User: A tyrosine sits in a loop of this site on archease, a protein from unclassified Deltaproteobacteria. How does a 64-residue minibinder meet it and the surface around it?

Target: MGYELVEHTADIGIRVWADDAKGLFEEAARGFFDIITDIKNVTAQIERTVTVRGSGWEEVMVAWLTELLYLYEVKGLLFCDFSVAEADRGKVKGIARGERFNEKRHSIKTVVKAVTYHQLEIREQDGRWHTQIIFDI

Starting binder: NEERERRKKEREEELEAKLYALFYKLVALQKRKDANSPAVKKKREEVLAQIDVAKKELRAVLAQ

Computed backbone of the complex, before any changes:
């Protein structure tokens, strides 16, 4: 399981890999928030249950990260820990854990405007799940 | 007083609902087959600008 930063001109992204679909969604969220802030400075004090639906893995992934972006941008919640309980081609249900943004403890590394479908493909090969997600900044 | 706090809460909820709708409008524009056309790109920028304005309004309401 893991993620790594992908940079391209005026945009930024992550490559994500995991041993199953649940882990892929968990690591994608972790990598997403590590783009936004230094995730090590976020503590898991508040929980939010997130359920999203879509048509196929890519749509569900965009919905998953977009809902988390909404919670950050609108509710001021930075997340650092994720537990996905259900993941299939039509639905993801999980718990995100974090805390309210605090300017004395958190710094914002990147302002993400949107999660994009650019070159988005979720694939499984030999029991290993992979994706790349590009963000509009 | 209680009336001021009620109006503030109602405005906050209005802005949050507007932002939710705008974020998912952005998702819908990105799913279009013609997402890279000039017309759709322009619409996308308009939605992003609306999101920015609504976020600033929400911050102002919360600061009261």
């Amino acid at each position: 399981m893991g993620y790594e930063l992908v940079e391209h001109t005026a945009d930024i992204g992550i490559r994500v890999w995991a041993d199953d679909a649940k882990g892929l969604f968990e690591e994608a969220a972790r990598g997403f928030f590590d783009i936004i802030t230094d995730i090590k400075n976020v503590t898991a004090q508040i929980e939010r249950t997130v359920t999203v639906r879509g048509s196929g893995w890519e749509e569900v992934m965009v919905a998953w990260l977009t809902e988390l972006l909404y919670l950050y941008e609108v509710k001021g919640l930075l997340f650092c820990d994720f537990s996905v309980a259900e993941a299939d081609r039509g639905k993801v249900k999980g718990i995100a854990r974090g805390e309210r943004f605090n300017e004395k403890r958190h710094s914002i590394k990147t302002v993400v405007k949107a999660v994009t479908y650019h070159q988005l493909e979720i694939r499984e090969q030999d029991g290993r799940w992979h994706t790349q997600i590009i963000f509009d900044i | 007083n209680e009336e001021r706090e009620r109006r503030k809460k109602e405005r906050e909820e209005e802005l949050e609902a507007k932002l939710y709708a705008l974020f998912y409008k952005l998702v819908a524009l990105q799913k279009r087959k013609d997402a890279n056309s000039p017309a759709v790109k322009k619409k996308r920028e308009e939605v992003l600008a609306q999101i920015d304005v609504a976020k600033k309004e929400l911050r102002a309401v919360l600061a009261q």

Model: That tyrosine is the target's Y117, touched by Q30 and K31 on the binder's first helix. The same helix lies along the target's helical stretch from E59 to K75, while the second reaches target E73, V74 and the strand residues K113 and D136. All structures and outcomes here are computed rather than measured, and may be mistaken.

User: Binder E16 contacts target Y70, V74 and K75, L19 touches V74, and Q30 meets V115 through Y117. Briefly: E16Y, L19Y and Q30D together, and predicted binding?

Model: They improve it, and this variant becomes the baseline. The binder shifts: Y16 hydrogen-bonds to target E67 and rests against Y70, Y19 meets T66 and Y70, and D30 bonds to the backbone of Y117. Binder E12 takes over the salt bridge to target K75. The new rings may cover the target helix better, but no single replacement can be credited.

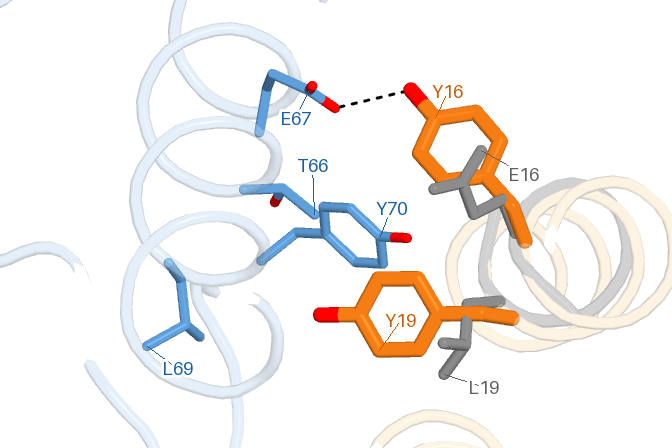
E16Y and L19Y near target T66, E67, L69 and Y70, with the old binder laid onto the new pose, old side chains gray, new ones orange and target residues blue. Here and below, any dashes link polar atoms that lie close in one sampled model; the text follows the consensus of the predictions, so the two can differ.

User: I51, on the binder's second helix, has no steady target contact. Would the I51F variant be expected to bind less well than the baseline?

Model: No, it is predicted to bind better, and it is carried forward. F51 reaches target A114, probably because the larger ring spans a gap. Binder L48 also gains contact with target D136, and binder K55 bonds to the backbone of target K113.

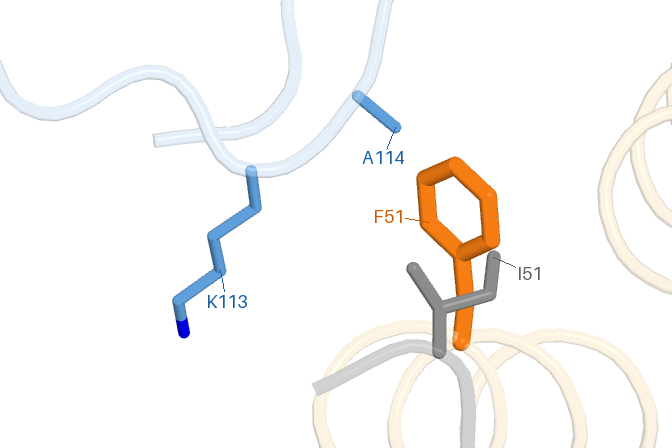
I51F beside target K113 and A114.

User: Nearby, binder L48 lies against target K113 and D136. Is L48F neutral as far as binding goes?

Model: No, it is predicted to be very detrimental, so leucine stays. F48 touches the same residues, so the contacts don't explain the loss.

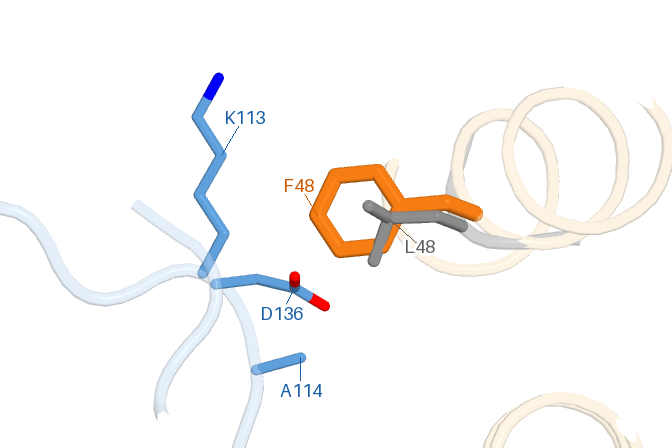
L48F with target K113, A114 and D136.

User: Binder D30 bonds to the backbone of target Y117, and binder R59 touches target E73. Is D30E with R59H an improvement or a regression?

Model: A large predicted regression, with no reliable placement of the binder. Glutamate's extra length may spoil the backbone bond, though R59H could contribute too.

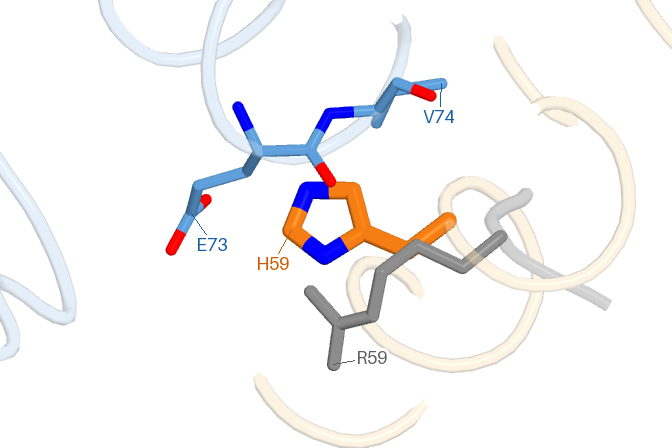
R59H near target E73 and V74, with the variant laid onto the earlier pose.

User: Binder E12 pairs with target K75, while D30 meets the target's Y117 loop. If we swap in E12I and D30S, does the binder hold on any differently?

Model: Yes, it is predicted to lose much of its hold, and its position becomes uncertain. Both replacements remove a carboxylate from the interface, and this variant alone cannot separate their effects.

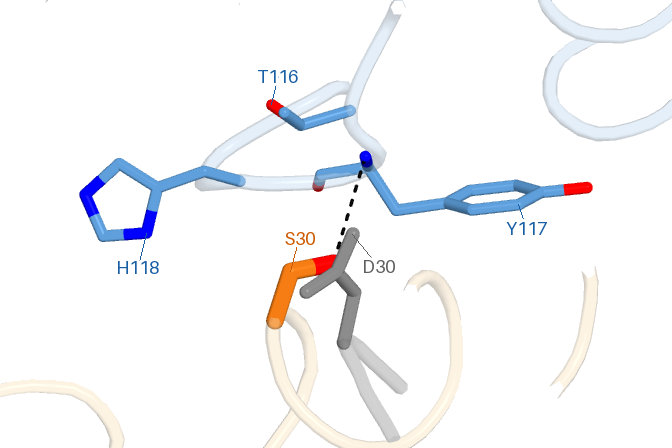
D30S beside target T116, Y117 and H118.

User: Binder Y20 touches target T66 and bonds to E67, R44 pairs with target D136, and L58 rests on target Y70 and V74. Briefly: Y20A, R44H and L58I, and binding?

Model: They impair it severely in the prediction, leaving no trustworthy pose. Losing a ring, shortening a basic side chain and moving a branch point could each cost something.

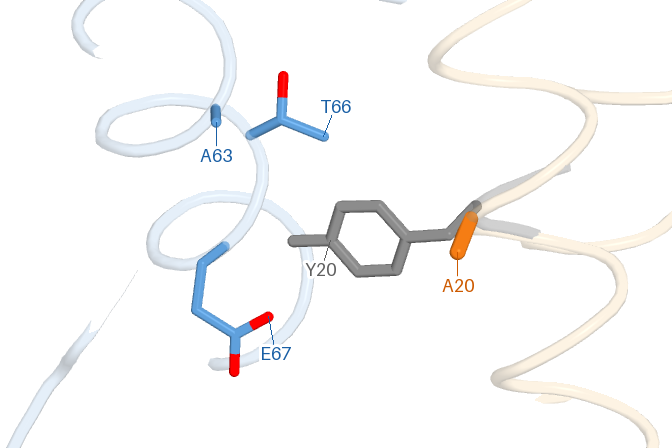
Y20A near target A63, T66 and E67, with the variant laid onto the earlier pose.

User: Back to binder D30 and its bond to target Y117. Would D30S alone bind less well than the baseline?

Model: Yes, it is predicted to bind far less well. This replacement is enough to leave the binder without a dependable pose. Serine is shorter and uncharged, so it probably cannot engage the loop backbone as aspartate does.

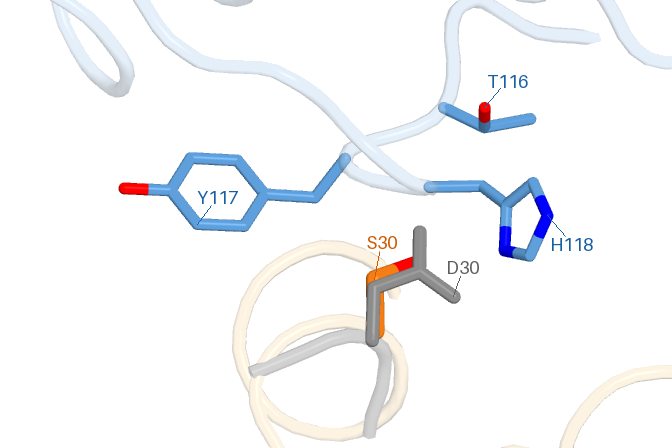
D30S with target T116, Y117 and H118.

User: Binder V27, about a helical turn away, also touches target Y117. Is V27A a neutral change?

Model: No, it is computed to be strongly detrimental. A27 still touches Y117, but binder D30 loses its contacts there, and binder L48 parts from target D136. Valine's bulk may seat the helix so that D30 can reach the loop.

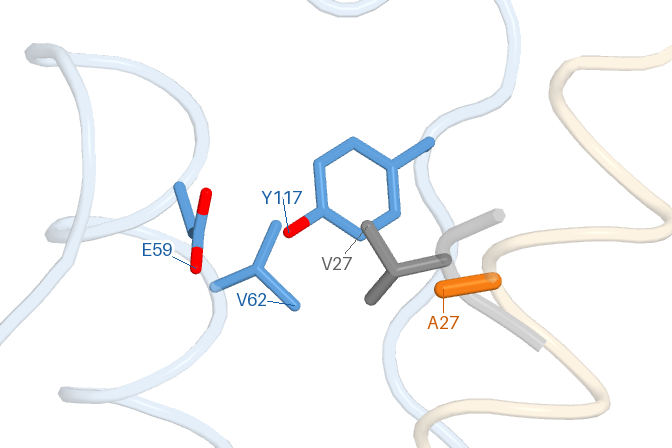
V27A among target E59, V62 and Y117.

User: Binder Y20 lies against target T66 and bonds to both the side chain and backbone of E67. In terms of binding, is Y20R an improvement or a regression?

Model: A predicted regression. R20 only grazes E67, which suggests that a complementary charge on a flexible chain is a poor substitute for tyrosine's fit.

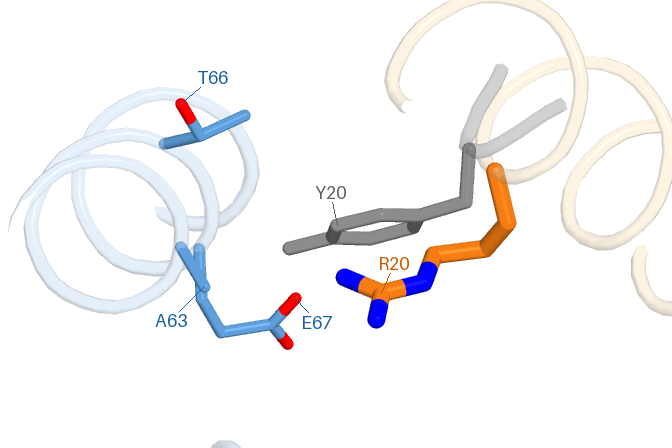
Y20R beside target A63, T66 and E67.

User: Binder E12 forms a salt bridge with target K75. If we swap in E12I alone, does the hold change?

Model: Yes, the modelled hold weakens. I12 makes no lasting target contact, so the missing charge pair is the likely cost.

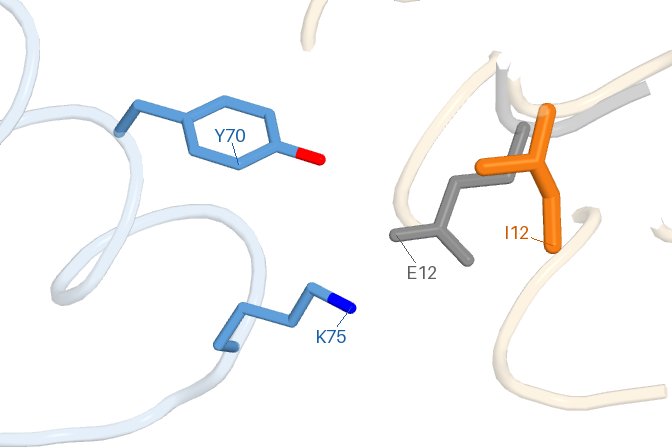
E12I near target Y70 and K75.

User: Y20F keeps the binder's ring beside target T66 but removes the hydroxyl available to E67. Briefly: Y20F and binding?

Model: It greatly impairs predicted binding, and no convincing pose emerges. A polar group facing E67 seems important, which might explain why arginine fares less badly than phenylalanine.

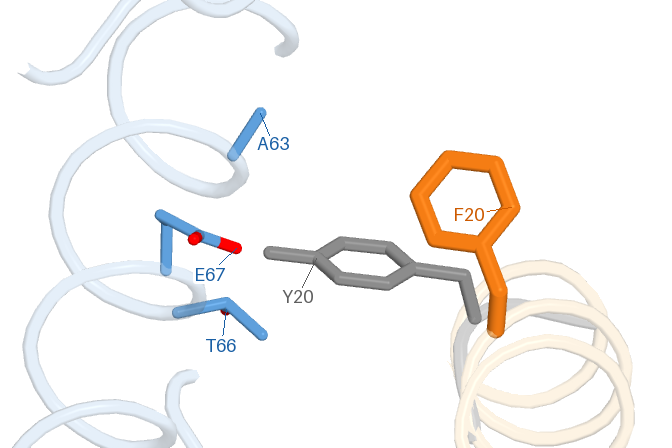
Y20F near target A63, T66 and E67, with the variant laid onto the earlier pose.

User: Binder Y16 bonds to target E67 and leans on Y70. Would Y16E, restoring the starting residue, bind less well than the baseline?

Model: Yes, less well, by prediction. E16 touches and hydrogen-bonds to Y70, but the bond to E67 is gone. Binder Y20 also loses target T66 and the E67 backbone, so Y16 may help position its neighbour.

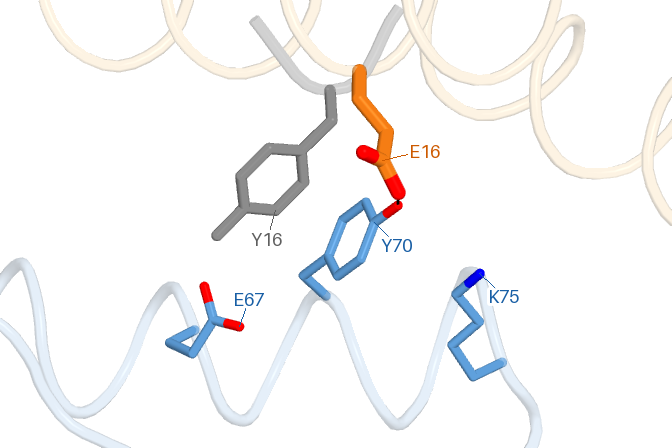
Y16E with target E67, Y70 and K75.

User: Is Y16M, replacing that same tyrosine at target E67 and Y70, neutral for binding?

Model: No, it is predicted to be highly detrimental. M16 keeps contact with Y70, while binder Y20 suffers the same losses as with Y16E. Methionine makes no hydrogen bond here, unlike tyrosine or glutamate, which may explain the larger drop.

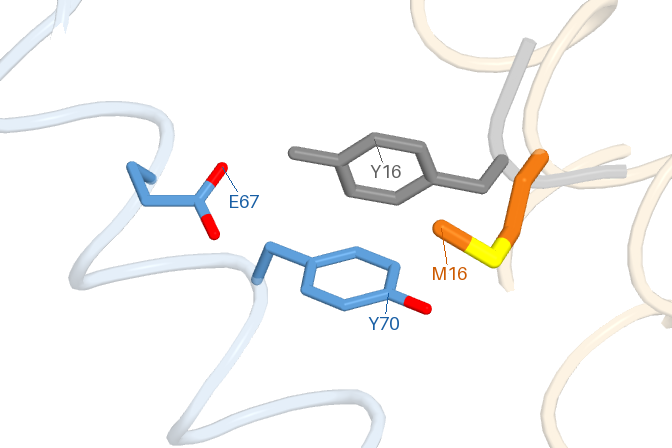
Y16M beside target E67 and Y70.

User: Binder D30 and K31 both touch target Y117, and K31 pairs with target E59. Is D30I with K31M an improvement or a regression?

Model: A steep regression in the prediction, and the binder cannot be placed with confidence. These nonpolar side chains can supply neither the hydrogen bond nor the salt bridge, a plausible cause, though their shares are unknown.

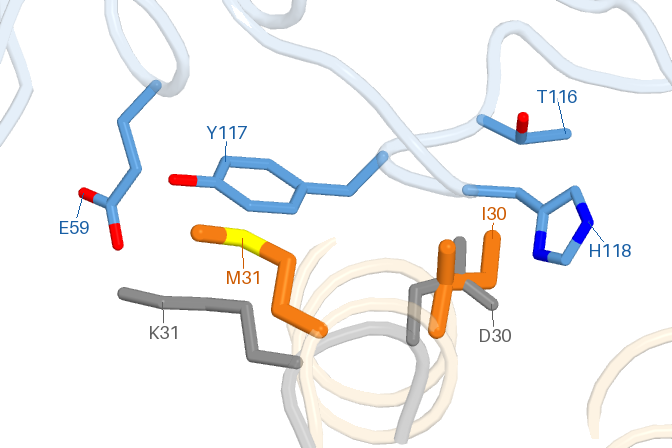
D30I and K31M near target E59, T116, Y117 and H118, with the variant laid onto the earlier pose.

User: D52, on the binder's second helix, has no consistent partner on the target. If we swap in D52E, does the binder hold on any differently?

Model: Yes, it is predicted to hold on better, and this becomes the baseline. E52 rests against target K113. The extra methylene probably supplies the reach, and the opposite charges may help, although no salt bridge is modelled.

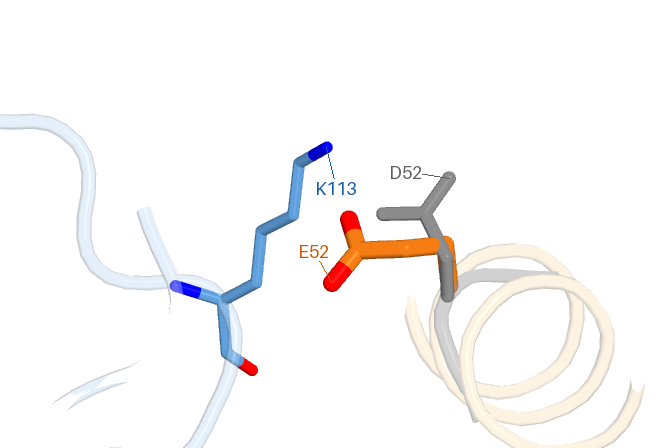
D52E beside target K113.

User: Binder K31 pairs with target E59 and lies against Y117. Briefly: K31P and binding?

Model: It sharply impairs predicted binding. P31 has no stable contact, binder D30 loses target Y117, and binder L48 loses target D136. New contacts from binder Y16, Y19 and R32 to target E67, E73 and D11, respectively, don't compensate. Proline removes the charge and probably distorts the helix near D30.

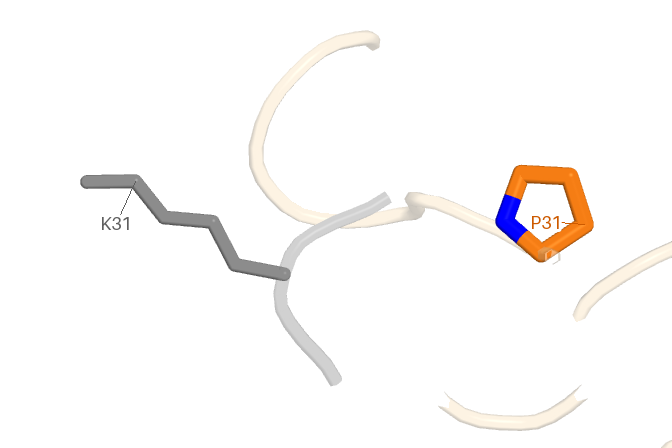
K31P with the old binder laid onto the new pose and no target residue close enough to draw.

User: Binder Y24 only brushes target R53 and A63, while D30 bonds to target Y117. Would Y24L with D30F bind less well than the baseline?

Model: Yes, far less well in the prediction, with no settled pose. Phenylalanine cannot make aspartate's hydrogen bond, which makes D30F a suspect, but Y24L may also matter.

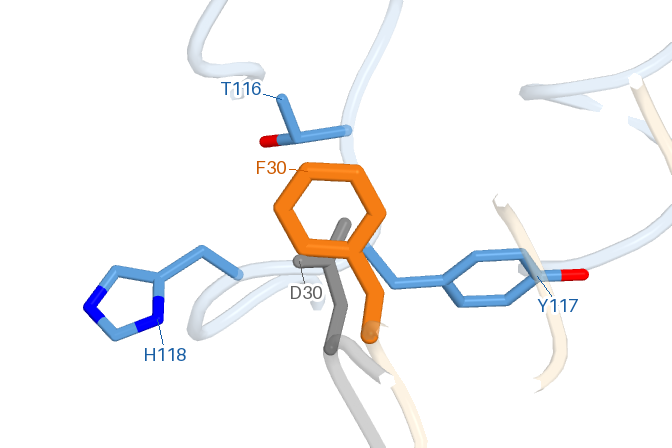
D30F near target T116, Y117 and H118.

User: Binder R11 has no steady contact, and L62, near the binder's end, touches target V74 and K75. Is R11K with L62E neutral?

Model: No, it is predicted to be beneficial, and both replacements join the baseline. E62 keeps those contacts and adds a salt bridge to K75, while K11 still has no steady partner. Binder R59 gains target V74 but loses a bond to the E73 backbone. The new charge pair is the likelier explanation, though it is not isolated.

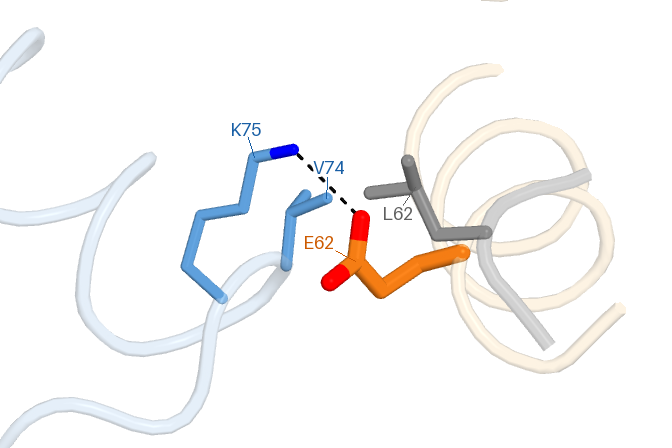
L62E beside target V74 and K75.

User: Binder R59 now lies against target E73 and V74. Is R59K an improvement or a regression?

Model: Neither; its predicted binding is on par, and the baseline keeps arginine. K59 touches the same residues, suggesting that either long, basic side chain serves.

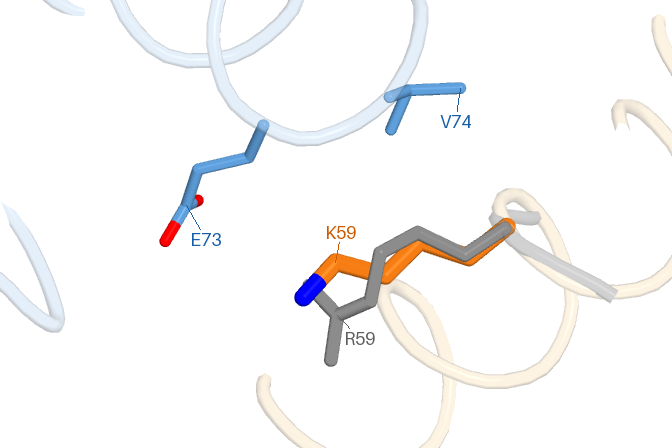
R59K with target E73 and V74.

User: Which design comes out best overall?

Model: The one carrying R11K, E16Y, L19Y, Q30D, I51F, D52E and L62E. It is predicted to bind far better than the start, with a confidently modelled interface.

Final binder: NEERERRKKEKEEELYAKYYALFYKLVALDKRKDANSPAVKKKREEVLAQFEVAKKELRAVEAQ

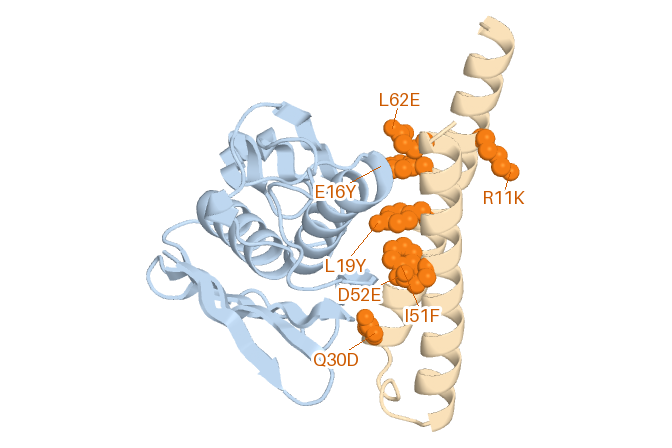
The whole final complex, with the target pale blue, the binder pale orange and side chains that differ from the start as orange spheres.

User: So what does this target want from a binder?

Model: At the target's Y117 loop, the predictions favor aspartate at binder position 30 to bond with the backbone, valine's bulk at 27, and lysine at 31 to pair with target E59. Along the target's T66, E67 and Y70, they favor tyrosines at binder positions 16 and 20, which combine ring contact with hydrogen bonds. Binder Y19 and F23 also cover this helix, though neither is tested alone.

On the target's strands, the favored design sets F51 against A114, E52 against K113, and L48 against K113 and D136, with binder R44 pairing with D136. Its acidic E12 and E62 both pair with target K75, its K55 pairs with target E73, and position 59 accepts arginine or lysine.

The predictions argue against shrinking binder positions 27 or 30, replacing the tyrosines at 16 or 20, removing the charge at 12, or putting proline at 31. Added size is favored selectively: it helps at 51 and 52, where the original side chains make no steady contact, but phenylalanine is costly at 48, where leucine already reaches the target.